A binder for this site on a LysM peptidoglycan-binding domain-containing protein from Paenibacillaceae faces a mixed chemical problem. Aliphatic side chains, tyrosine rings and prolines offer nonpolar surface, but they lie among charged groups and exposed loop backbone, which are costly to bury without a polar partner.

Target sequence, possibly one domain of the protein: MNYIVQRGDTLYTISQRFGVPIDVIIRANRLRPPYVLYVGQPLYIPSTPSPNEVEEEGRIDRLERDVARLNERYSDLNRRVRNLEQRRRT

Starting 92-residue minibinder: SEEREELLEAFFDAVAGMEKEKALIVVSILAQYAVQGPSAVSEEELELARELLRSAPESDNEKLKEEVKEGVKYMTPEQKEGFYKVLEEFLS

Structure prediction before any mutation:
């Protein structure tokens, strides 16, 4: 579908709204890093092949599990950031 | 400055170590913040980007790393300043 970028949109919010991965949107529009969107920008949102509503429910469950996993990994990155700060001081 | 260059390199390394879709989430949120200003992204999105950026490495995507580095080069000095400030907060 053709979509016009609105104020407050990001690739993440558009991806969630339409159920299309960010990578797919980027490729379909040939967006270049760092992938900034501007209000009024035309954006083609490809249809993903979606078998049924059961897969949609499973997708939500997967995202919730991903968020939970990322929270657990939060402290690991903090350790790595502190290590980088120590190297900078030496 | 040397400190900001080290922050950028840490950011690029973190992006290279992420699964691709997660890396794209982080890059697009932070770039949107830096280019369009703080009101362009929600607090929930910033928290997600912070969590992803602080996650353990899951992959090694050198191609994405180089593409993101190239894109950052074309930011204006004002946009880079916004980008550095968010990186200083998230990676300090």
């Amino acid at each position: 579908m053709n979509y016009i970028v609105q104020r407050g949109d990001t690739l993440y919010t558009i991806s969630q709204r339409f159920g299309v991965p960010i990578d797919v949107i980027i490729r379909a529009n040939r967006l270049r890093p760092p992938y900034v969107l501007y209000v009024g920008q035309p954006l083609y949102i490809p249809s993903t092949p979606s078998p049924n509503e059961v897969e949609e429910e499973g997708r939500i469950d997967r995202l919730e599990r991903d968020v939970a996993r990322l929270n657990e990994r939060y402290s690991d990155l903090n350790r790595r950031v502190r290590n980088l700060e120590q190297r900078r001081r030496t | 400055s040397e400190e900001r260059e080290e922050l950028l390199e840490a950011f690029f390394d973190a992006v290279a170590g992420m699964e691709k879709e997660k890396a794209l989430i982080v890059v697009s949120i932070l770039a949107q913040y830096a280019v369009q200003g703080p009101s362009a992204v929600s607090e929930e999105e910033l928290e997600l980007a912070r969590e992803l950026l602080r996650s353990a490495p899951e992959s090694d995507n050198e191609k994405l790393k180089e593409e993101v580095k190239e894109g950052v080069k074309y930011m204006t000095p004002e946009q880079k300043e916004g980008f550095y400030k968010v990186l200083e907060e998230f990676l300090s």

All structures and changes in binding described here were computed, and none was measured. Each variant was built on, and compared with, the best design up to that point, called the reference. Mutated positions always belong to the binder, and the residues they contact to the target.

The first variant carried Glu67→Phe and Val68→Met in helix 4, where both original residues grazed target Pro33 and Glu67 also grazed Tyr35. It ranked worse. Phe67 packed on Pro33, but Met68 found no stable partner, the pose shifted, and binder Glu21 lost its hydrogen bond to the target Asp23 backbone. Extra bulk at this edge may have displaced contacts elsewhere.

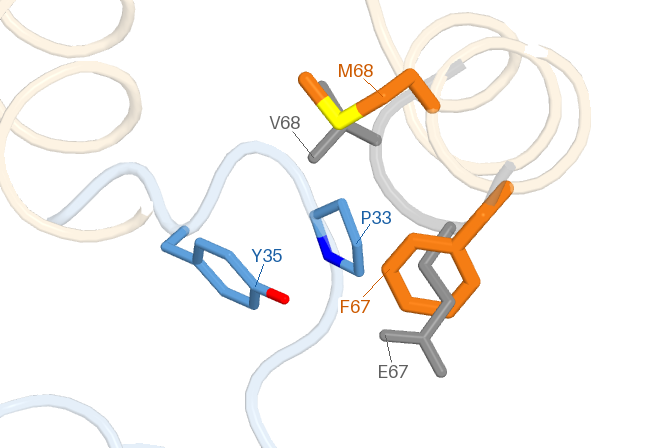
Glu67→Phe and Val68→Met near target Pro33 and Tyr35, with old side chains gray, new ones orange and target residues blue. Throughout, dashed lines are the polar contacts of just the one model drawn; the discussion ignores those that don't recur across predictions.

Arg50→Lys and Arg54→Asn altered helix 3, where Arg50 had no lasting contact and Arg54 only brushed target Tyr74. The ranking was essentially unchanged, and the reference was retained. Neither new residue engaged the target, consistent with both positions being peripheral.

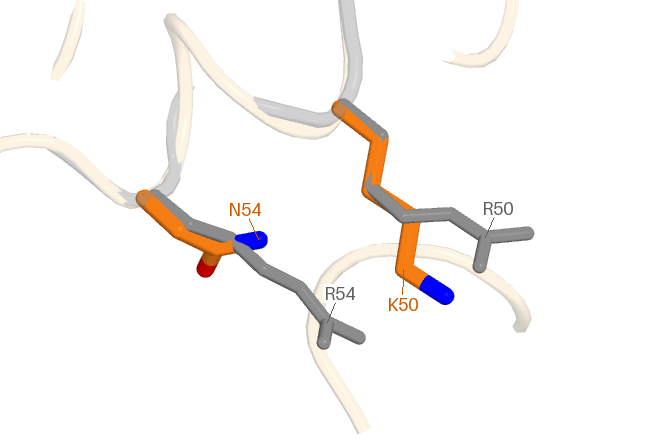
Arg50→Lys and Arg54→Asn, with no target residue close enough to draw.

Ala10→Glu in helix 1, Glu58→Pro in a loop and Tyr74→Glu in helix 4 replaced residues with no steady target contact. The calculation disfavored this variant. The new side chains also stayed clear of the target, yet the pose moved. The contacts do not explain the loss, which may reflect an effect on the binder's fold.

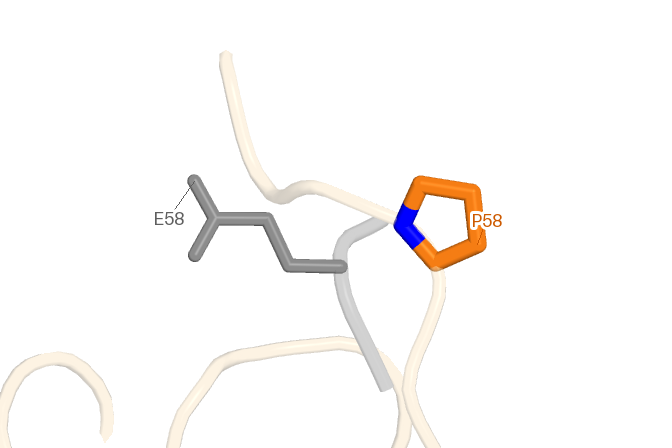
Glu58→Pro, with no target residue within drawing range.

Glu3→Val in helix 1 was combined with Leu48→Met and Leu52→Phe in helix 3. Only Leu48 had touched the target, packing on Tyr12. The variant came out ahead in the prediction and became the reference. Met48 kept the Tyr12 contact, while Val3 and Phe52 made none. In a shifted pose, binder Ser28 gained packing on target Tyr35, while binder Ile29 and Met75 left Tyr12 and Pro34, respectively. The binder may have seated better, but no single mutation can be credited.

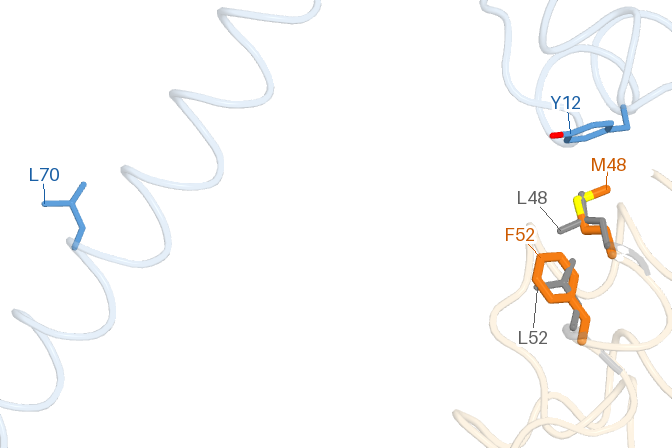
Leu48→Met and Leu52→Phe with target Tyr12 and Leu70.

Lys20→Tyr, Val26→Ala and Ala31→Gly in helix 2 were introduced with Gly82→Ala in helix 5. Lys20 had formed a salt bridge with target Asp23 while lying near the like-charged Arg27, Ala31 had packed on Pro34, and the other two had no steady contact. This variant ranked better, and all four mutations were carried forward. Tyr20 only grazed Asp23 and Arg27, and Gly31 grazed Pro34 and Val36. Binder Gln36 and Glu67 gained packing on target Val36 and Pro33, respectively, while binder Val35 left Tyr38. Relief of repulsion from Arg27, or a closer approach allowed by glycine, could have outweighed the lost salt bridge.

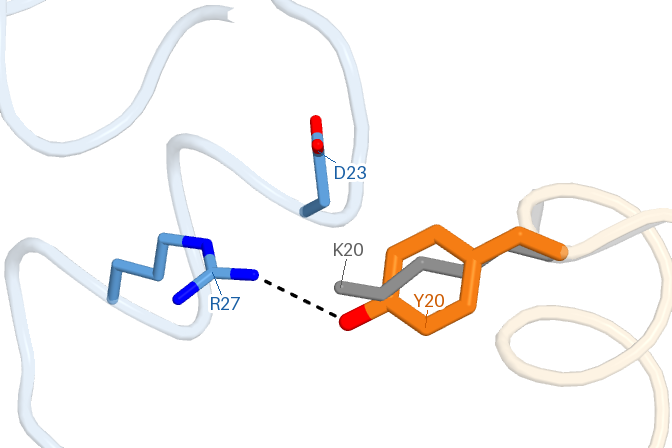
Lys20→Tyr beside target Asp23 and Arg27.

The next variant combined Ala40→Val, Glu45→Asp and Leu64→Gln. Glu45, in helix 3, had hydrogen-bonded to target Thr10 and packed on Thr10 and Tyr12. Loop residue Ala40 had lightly touched Gly8 through Thr10, and Leu64 in helix 4 had brushed Tyr35. Binding was predicted to be much weaker. Asp45 merely grazed Thr10, Tyr12 and Thr13, Val40 grazed only Gly8, and Gln64 lost touch. Binder Glu21 and Val68 also lost packing. Aspartate, one methylene shorter, probably could not reach the threonine hydroxyl, though the other mutations may have contributed.

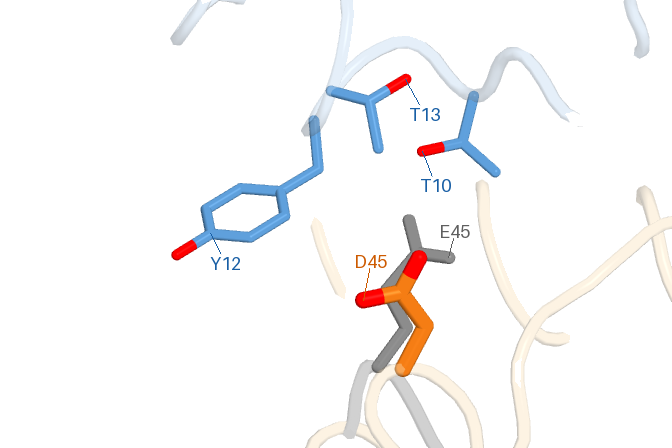
Glu45→Asp with target Thr10, Tyr12 and Thr13.

Tyr20→Arg, Val27→Leu and Val35→Ala spanned helix 2, where Tyr20 had skimmed target Asp23 and Arg27, Val27 had packed on Pro34 and Tyr35, and Val35 on Val36. The variant came out far behind in the prediction. Arg20 restored the Asp23 salt bridge along with the like charge near Arg27. Leu27 and Ala35 kept their partners, but the pose shifted and binder Gln36 left target Val36. The salt bridge evidently could not rescue this combination, and the larger leucine may have pushed the helix off its seat.

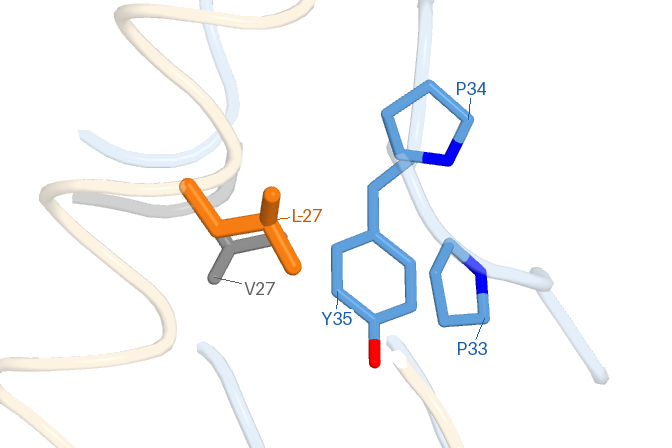
Val27→Leu against target Pro33, Pro34 and Tyr35.

Gln32→Asp and Gln36→Asn in helix 2 were paired with Met48→Ile. Both glutamines had hydrogen-bonded to the target Leu37 backbone, with Gln32 packing on Leu37 and Gln36 on Val36 and Tyr38. Met48 had rested on Tyr12. The calculation strongly disfavored the variant. No reliable pose emerged, so new contacts could not be assigned. Aspartate is shorter than glutamine and cannot donate a hydrogen bond when ionized, making it a plausible mismatch for this backbone.

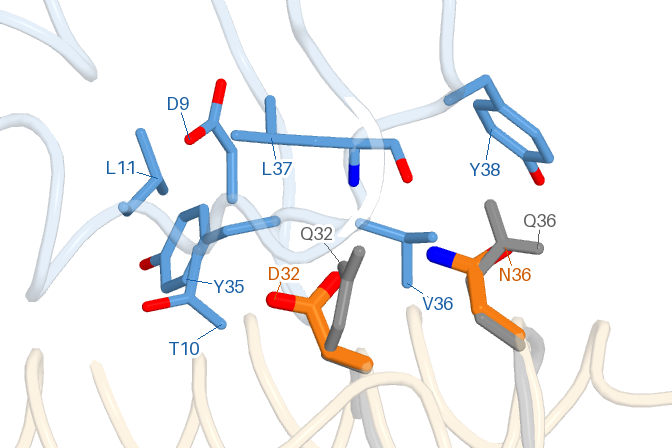
Gln32→Asp and Gln36→Asn laid onto the earlier pose, near target Thr10 and Tyr35 through Tyr38.

Glu21→Leu, Leu24→Phe and Ser28→Ile ran along one face of helix 2. Glu21 had packed on target Ile22 near the like-charged Asp23, Leu24 on Ile22, Asp23, Ile26 and Tyr35, and Ser28 on Leu11 and Tyr35. This variant ranked far worse. The binder could not be placed with confidence, perhaps because phenylalanine and isoleucine overfilled a closely fitted surface.

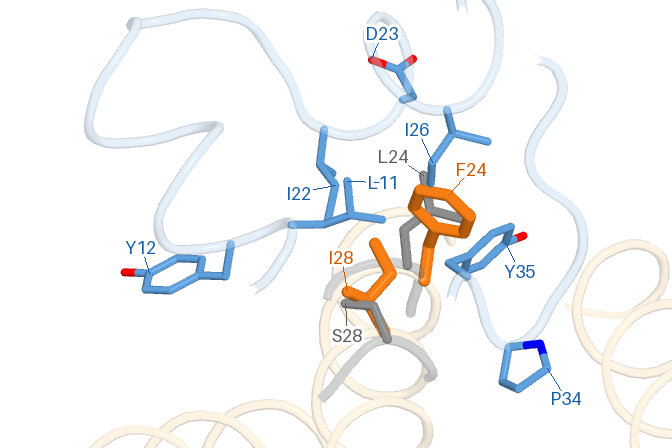
Leu24→Phe and Ser28→Ile laid onto the earlier pose, near target Leu11, Ile22, Ile26 and Tyr35.

Glu21→Tyr, Leu24→Met, Gln32→Asn and Glu45→Phe were then made together. The original residues had contacted target Ile22, the patch around Ile26, the Leu37 backbone and Thr10, respectively. The result was predicted to bind much more weakly. Its pose was too uncertain to interpret. Phenylalanine could not have kept the hydrogen bond to Thr10, but the loss cannot be apportioned among the mutations.

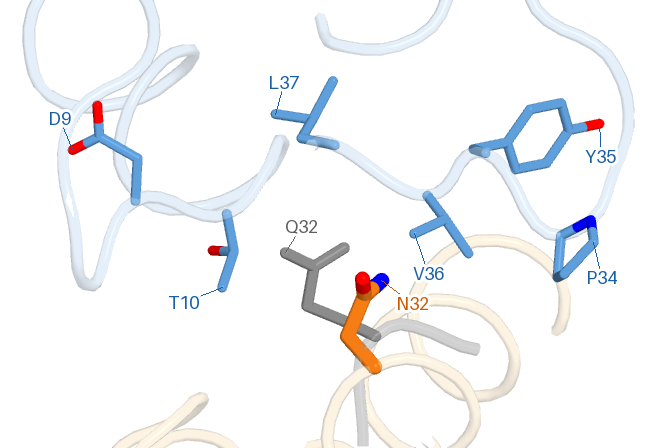
Gln32→Asn laid onto the earlier pose, near target Thr10 and Pro34 through Leu37.

Leu24→Glu replaced the side chain lying on target Ile22, Asp23, Ile26 and Tyr35, while Ala40→Val altered the light contact with Gly8 through Thr10. The pair fell far behind in the prediction. Val40 still only grazed that loop. In a shifted pose, Glu24 packed on Asp23, Ile26 and Tyr35 but lost Ile22. A carboxylate on a largely nonpolar patch, next to another carboxylate, probably paid for both desolvation and repulsion.

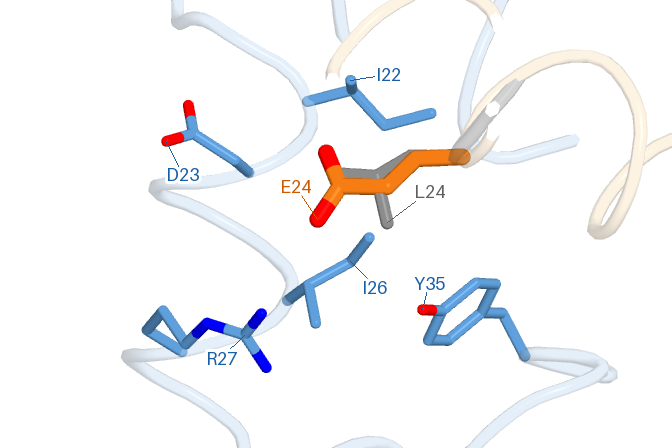
Leu24→Glu among target Ile22, Asp23, Ile26, Arg27 and Tyr35.

Gln32→Ser and Met48→Phe changed a hydrogen-bond partner of the target Leu37 backbone and the residue packed on Tyr12. The variant was strongly disfavored by the calculation. No dependable binding pose was found. Serine may have been too short to reach the backbone, or phenylalanine too rigid to fit against the tyrosine.

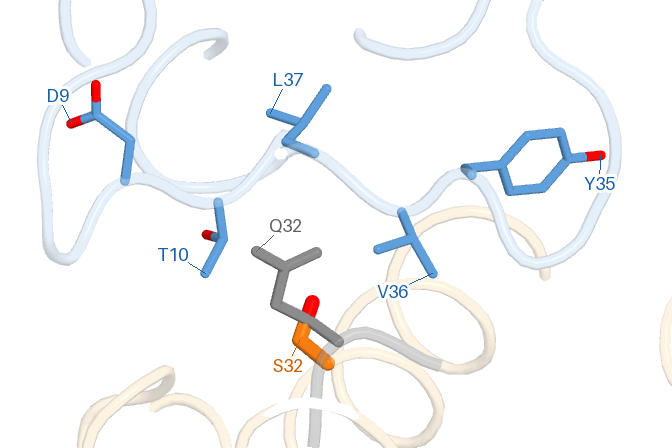
Gln32→Ser laid onto the earlier pose, near target Asp9, Thr10 and Tyr35 through Leu37.

Leu24→Ile and Val35→Leu exchanged aliphatic residues that had packed on the target's Ile22 and Ile26 patch and on Val36, respectively. The design ranked much worse. Leu35 stayed on Val36, whereas Ile24 kept Ile22 and Tyr35 but lost Asp23 and Ile26. Binder Glu21 and Ser28 lost packing on Ile22 and Leu11, and Gln36 lost its hydrogen bond. Shape apparently mattered as well as hydrophobicity, since isoleucine branches closer to the backbone and covered less of the patch.

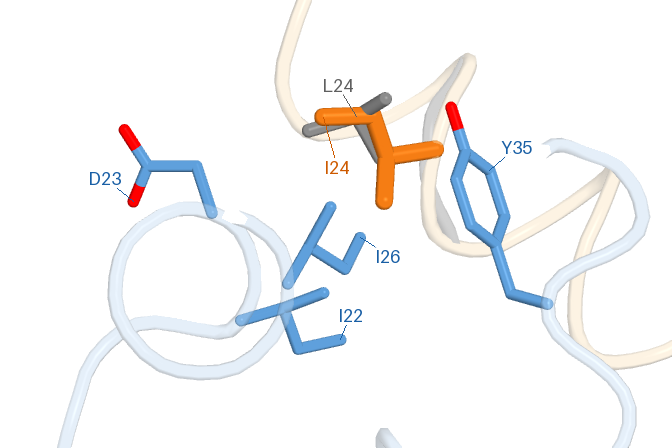
Leu24→Ile with target Ile22, Asp23, Ile26 and Tyr35.

Gln32→Asn was next paired with Met48→Leu. Gln32 had packed on target Leu37 and bonded to its backbone, and Met48 had lain on Tyr12. The prediction placed this variant behind the reference. Asn32 hydrogen-bonded to the backbones of Tyr35 and Leu37 and packed on Val36 instead of Leu37. Leu48 kept Tyr12, but binder Ser28 lost Leu11. The shorter amide may have gained its extra bond at the expense of packing, although Leu48 could share responsibility.

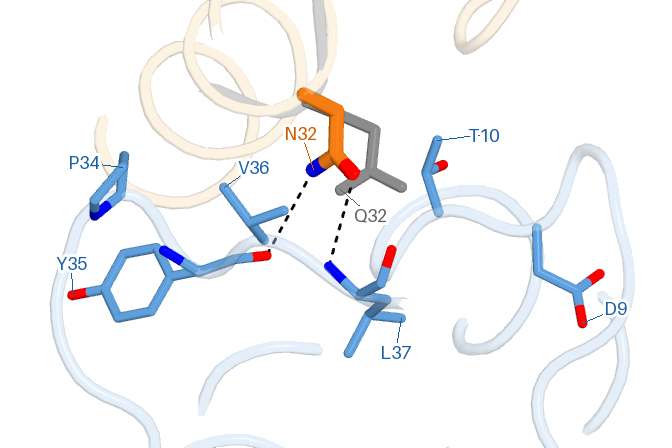
Gln32→Asn near target Thr10, Tyr35, Val36 and Leu37.

Glu21→Asn, Val27→Ile and Met48→Glu replaced residues packed on target Ile22, on Pro34 and Tyr35, and on Tyr12, respectively. Predicted binding weakened greatly. Asn21 scarcely reached Ile22 and Asp23, Ile27 kept its partners, and Glu48 packed on and hydrogen-bonded to Tyr12. The pose shifted, and binder Glu67 and Val68 both left target Pro33. The new hydrogen bond apparently did not offset the lost packing, and a larger residue at position 27 again coincided with displacement.

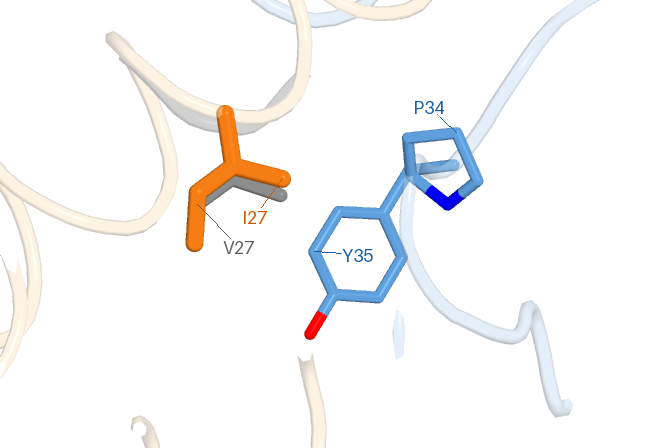
Val27→Ile against target Pro34 and Tyr35.

Glu19→Asp changed a loop residue with no steady contact, and Gln36→Asn shortened a side chain that had bonded to the target Leu37 backbone and packed on Val36 and Tyr38. The calculation favored this variant, which became the reference. Asp19 stayed off the target, and Asn36 kept the hydrogen bond and Tyr38 but released Val36. Binder Val35 gained Tyr38, while Glu45 lost Tyr12. The shorter amide may have held the same bond with less flexibility, though Asp19 was not tested separately. Asn36 was therefore unlikely to be the sole cause of the earlier loss with Asp32 and Ile48.

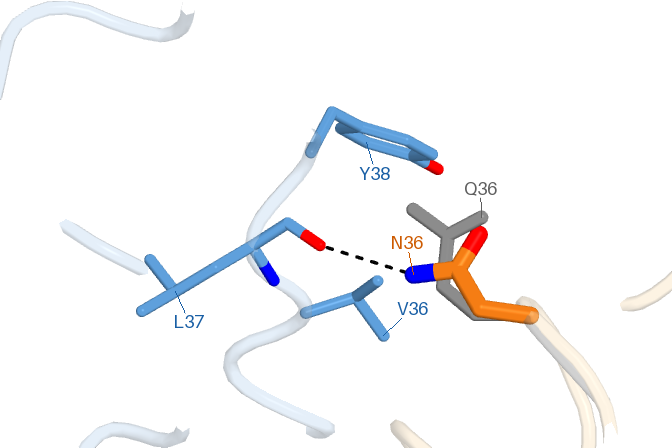
Gln36→Asn beside target Val36, Leu37 and Tyr38.

Ser59→Glu in a loop and Tyr74→Glu in helix 4 replaced residues lacking steady target contacts. This variant ranked worse. Neither glutamate engaged the target, and binder Tyr20 lost the packing it had by then acquired on Asp23. The contacts offer little explanation, but both variants containing Glu74 fell behind, so the tyrosine may support the binder's fold.

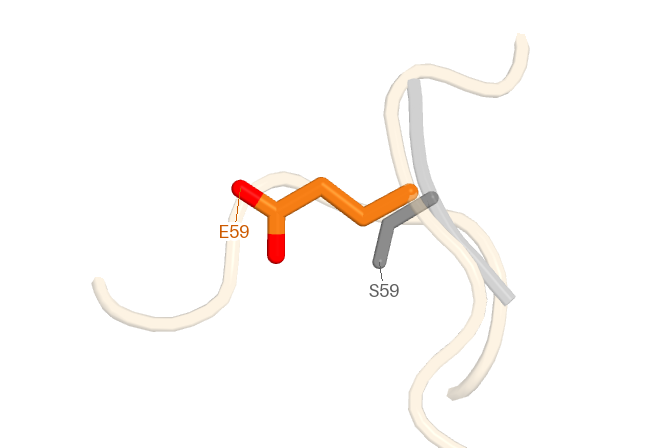
Ser59→Glu, with no target residue near enough to show.

Glu21→Ile and Ile25→Met were made in helix 2. In this reference, Glu21 packed on target Ile22 and hydrogen-bonded to its backbone despite the nearby Asp23, and Ile25 packed on Tyr12 and Ile22. The variant was predicted to bind far more weakly. Ile21 packed on Ile22 and Asp23 without the hydrogen bond, Met25 kept both partners, and binder Tyr20 left Asp23. Bonding to the backbone was probably worth more than relief of repulsion, although the methionine may also have fitted less well.

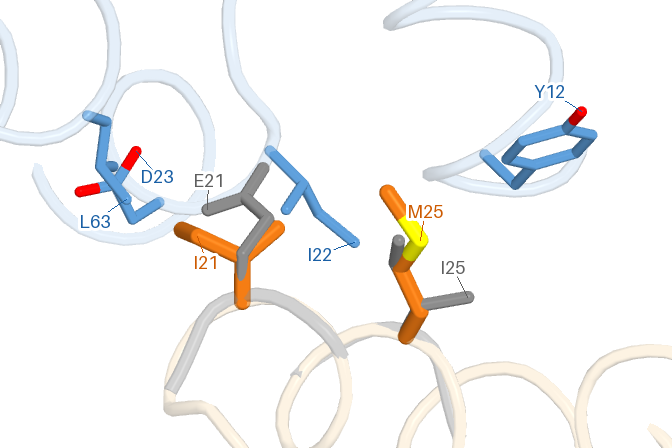
Glu21→Ile and Ile25→Met with target Tyr12, Ile22, Asp23 and Leu63.

Tyr20→Ile, Leu24→Gln, Met48→Leu and Lys63→Arg were combined. Tyr20 had packed on target Asp23, Leu24 on Ile22, Asp23, Ile26 and Tyr35, and Met48 on Tyr12, while Lys63 had no steady partner. The variant came out far behind in the prediction. Ile20 lost contact, Leu48 kept Tyr12, and Arg63 stayed clear. Gln24 retained the leucine's partners and added a hydrogen bond to Asp23, which may not have repaid the cost of burying an amide on nonpolar surface.

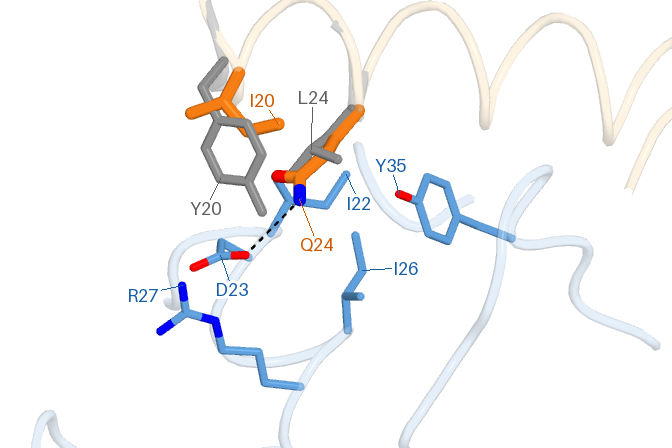
Leu24→Gln and Tyr20→Ile near target Ile22, Asp23, Ile26, Arg27 and Tyr35.

The best design overall carried Glu3→Val, Glu19→Asp, Lys20→Tyr, Val26→Ala, Ala31→Gly, Gln36→Asn, Leu48→Met, Leu52→Phe and Gly82→Ala. It ranked far better than the starting design, and its interface was predicted with confidence.

Final sequence: SEVREELLEAFFDAVAGMDYEKALIAVSILGQYAVNGPSAVSEEELEMAREFLRSAPESDNEKLKEEVKEGVKYMTPEQKEAFYKVLEEFLS

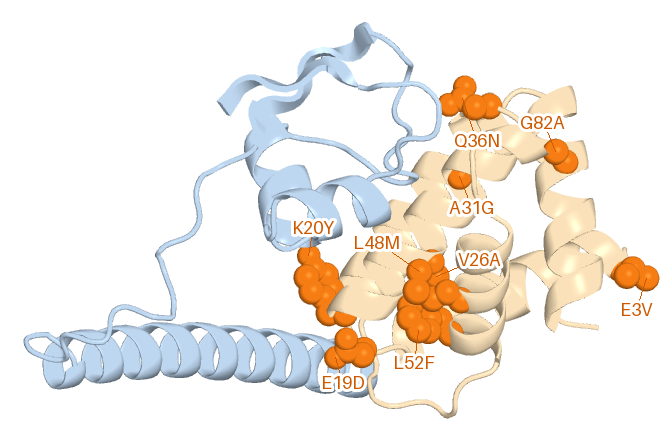
The final complex, with the target pale blue, the binder pale orange and side chains that differ from the start as orange spheres.

The predictions favored a helix 2 with closely fitted nonpolar side chains: Leu24 on target Ile22, Ile26 and Tyr35, Ile25 on Tyr12 and Ile22, Val27 on Pro34 and Tyr35, and Val35 on Val36 and Tyr38, with a small Ser28 against Tyr35. Around these, they favored polar groups of suitable reach: Glu21 for the target Ile22 backbone, the amides of Gln32 and Asn36 for the Leu37 backbone, and Glu45 for Thr10. At the edges, binder Met48 covered Tyr12, a neutral Tyr20 lay on Asp23, and Glu67 and Val68 met Pro33.

Because mutations were always made in groups, these preferences remain inferences. The calculation disfavored every variant that replaced binder Glu21, Leu24, Gln32 or Glu45, enlarged position 27 or 28, or placed glutamate at position 74. It argued especially against charge or polarity at position 24, and against adding a salt bridge or hydrogen bond at the cost of existing packing.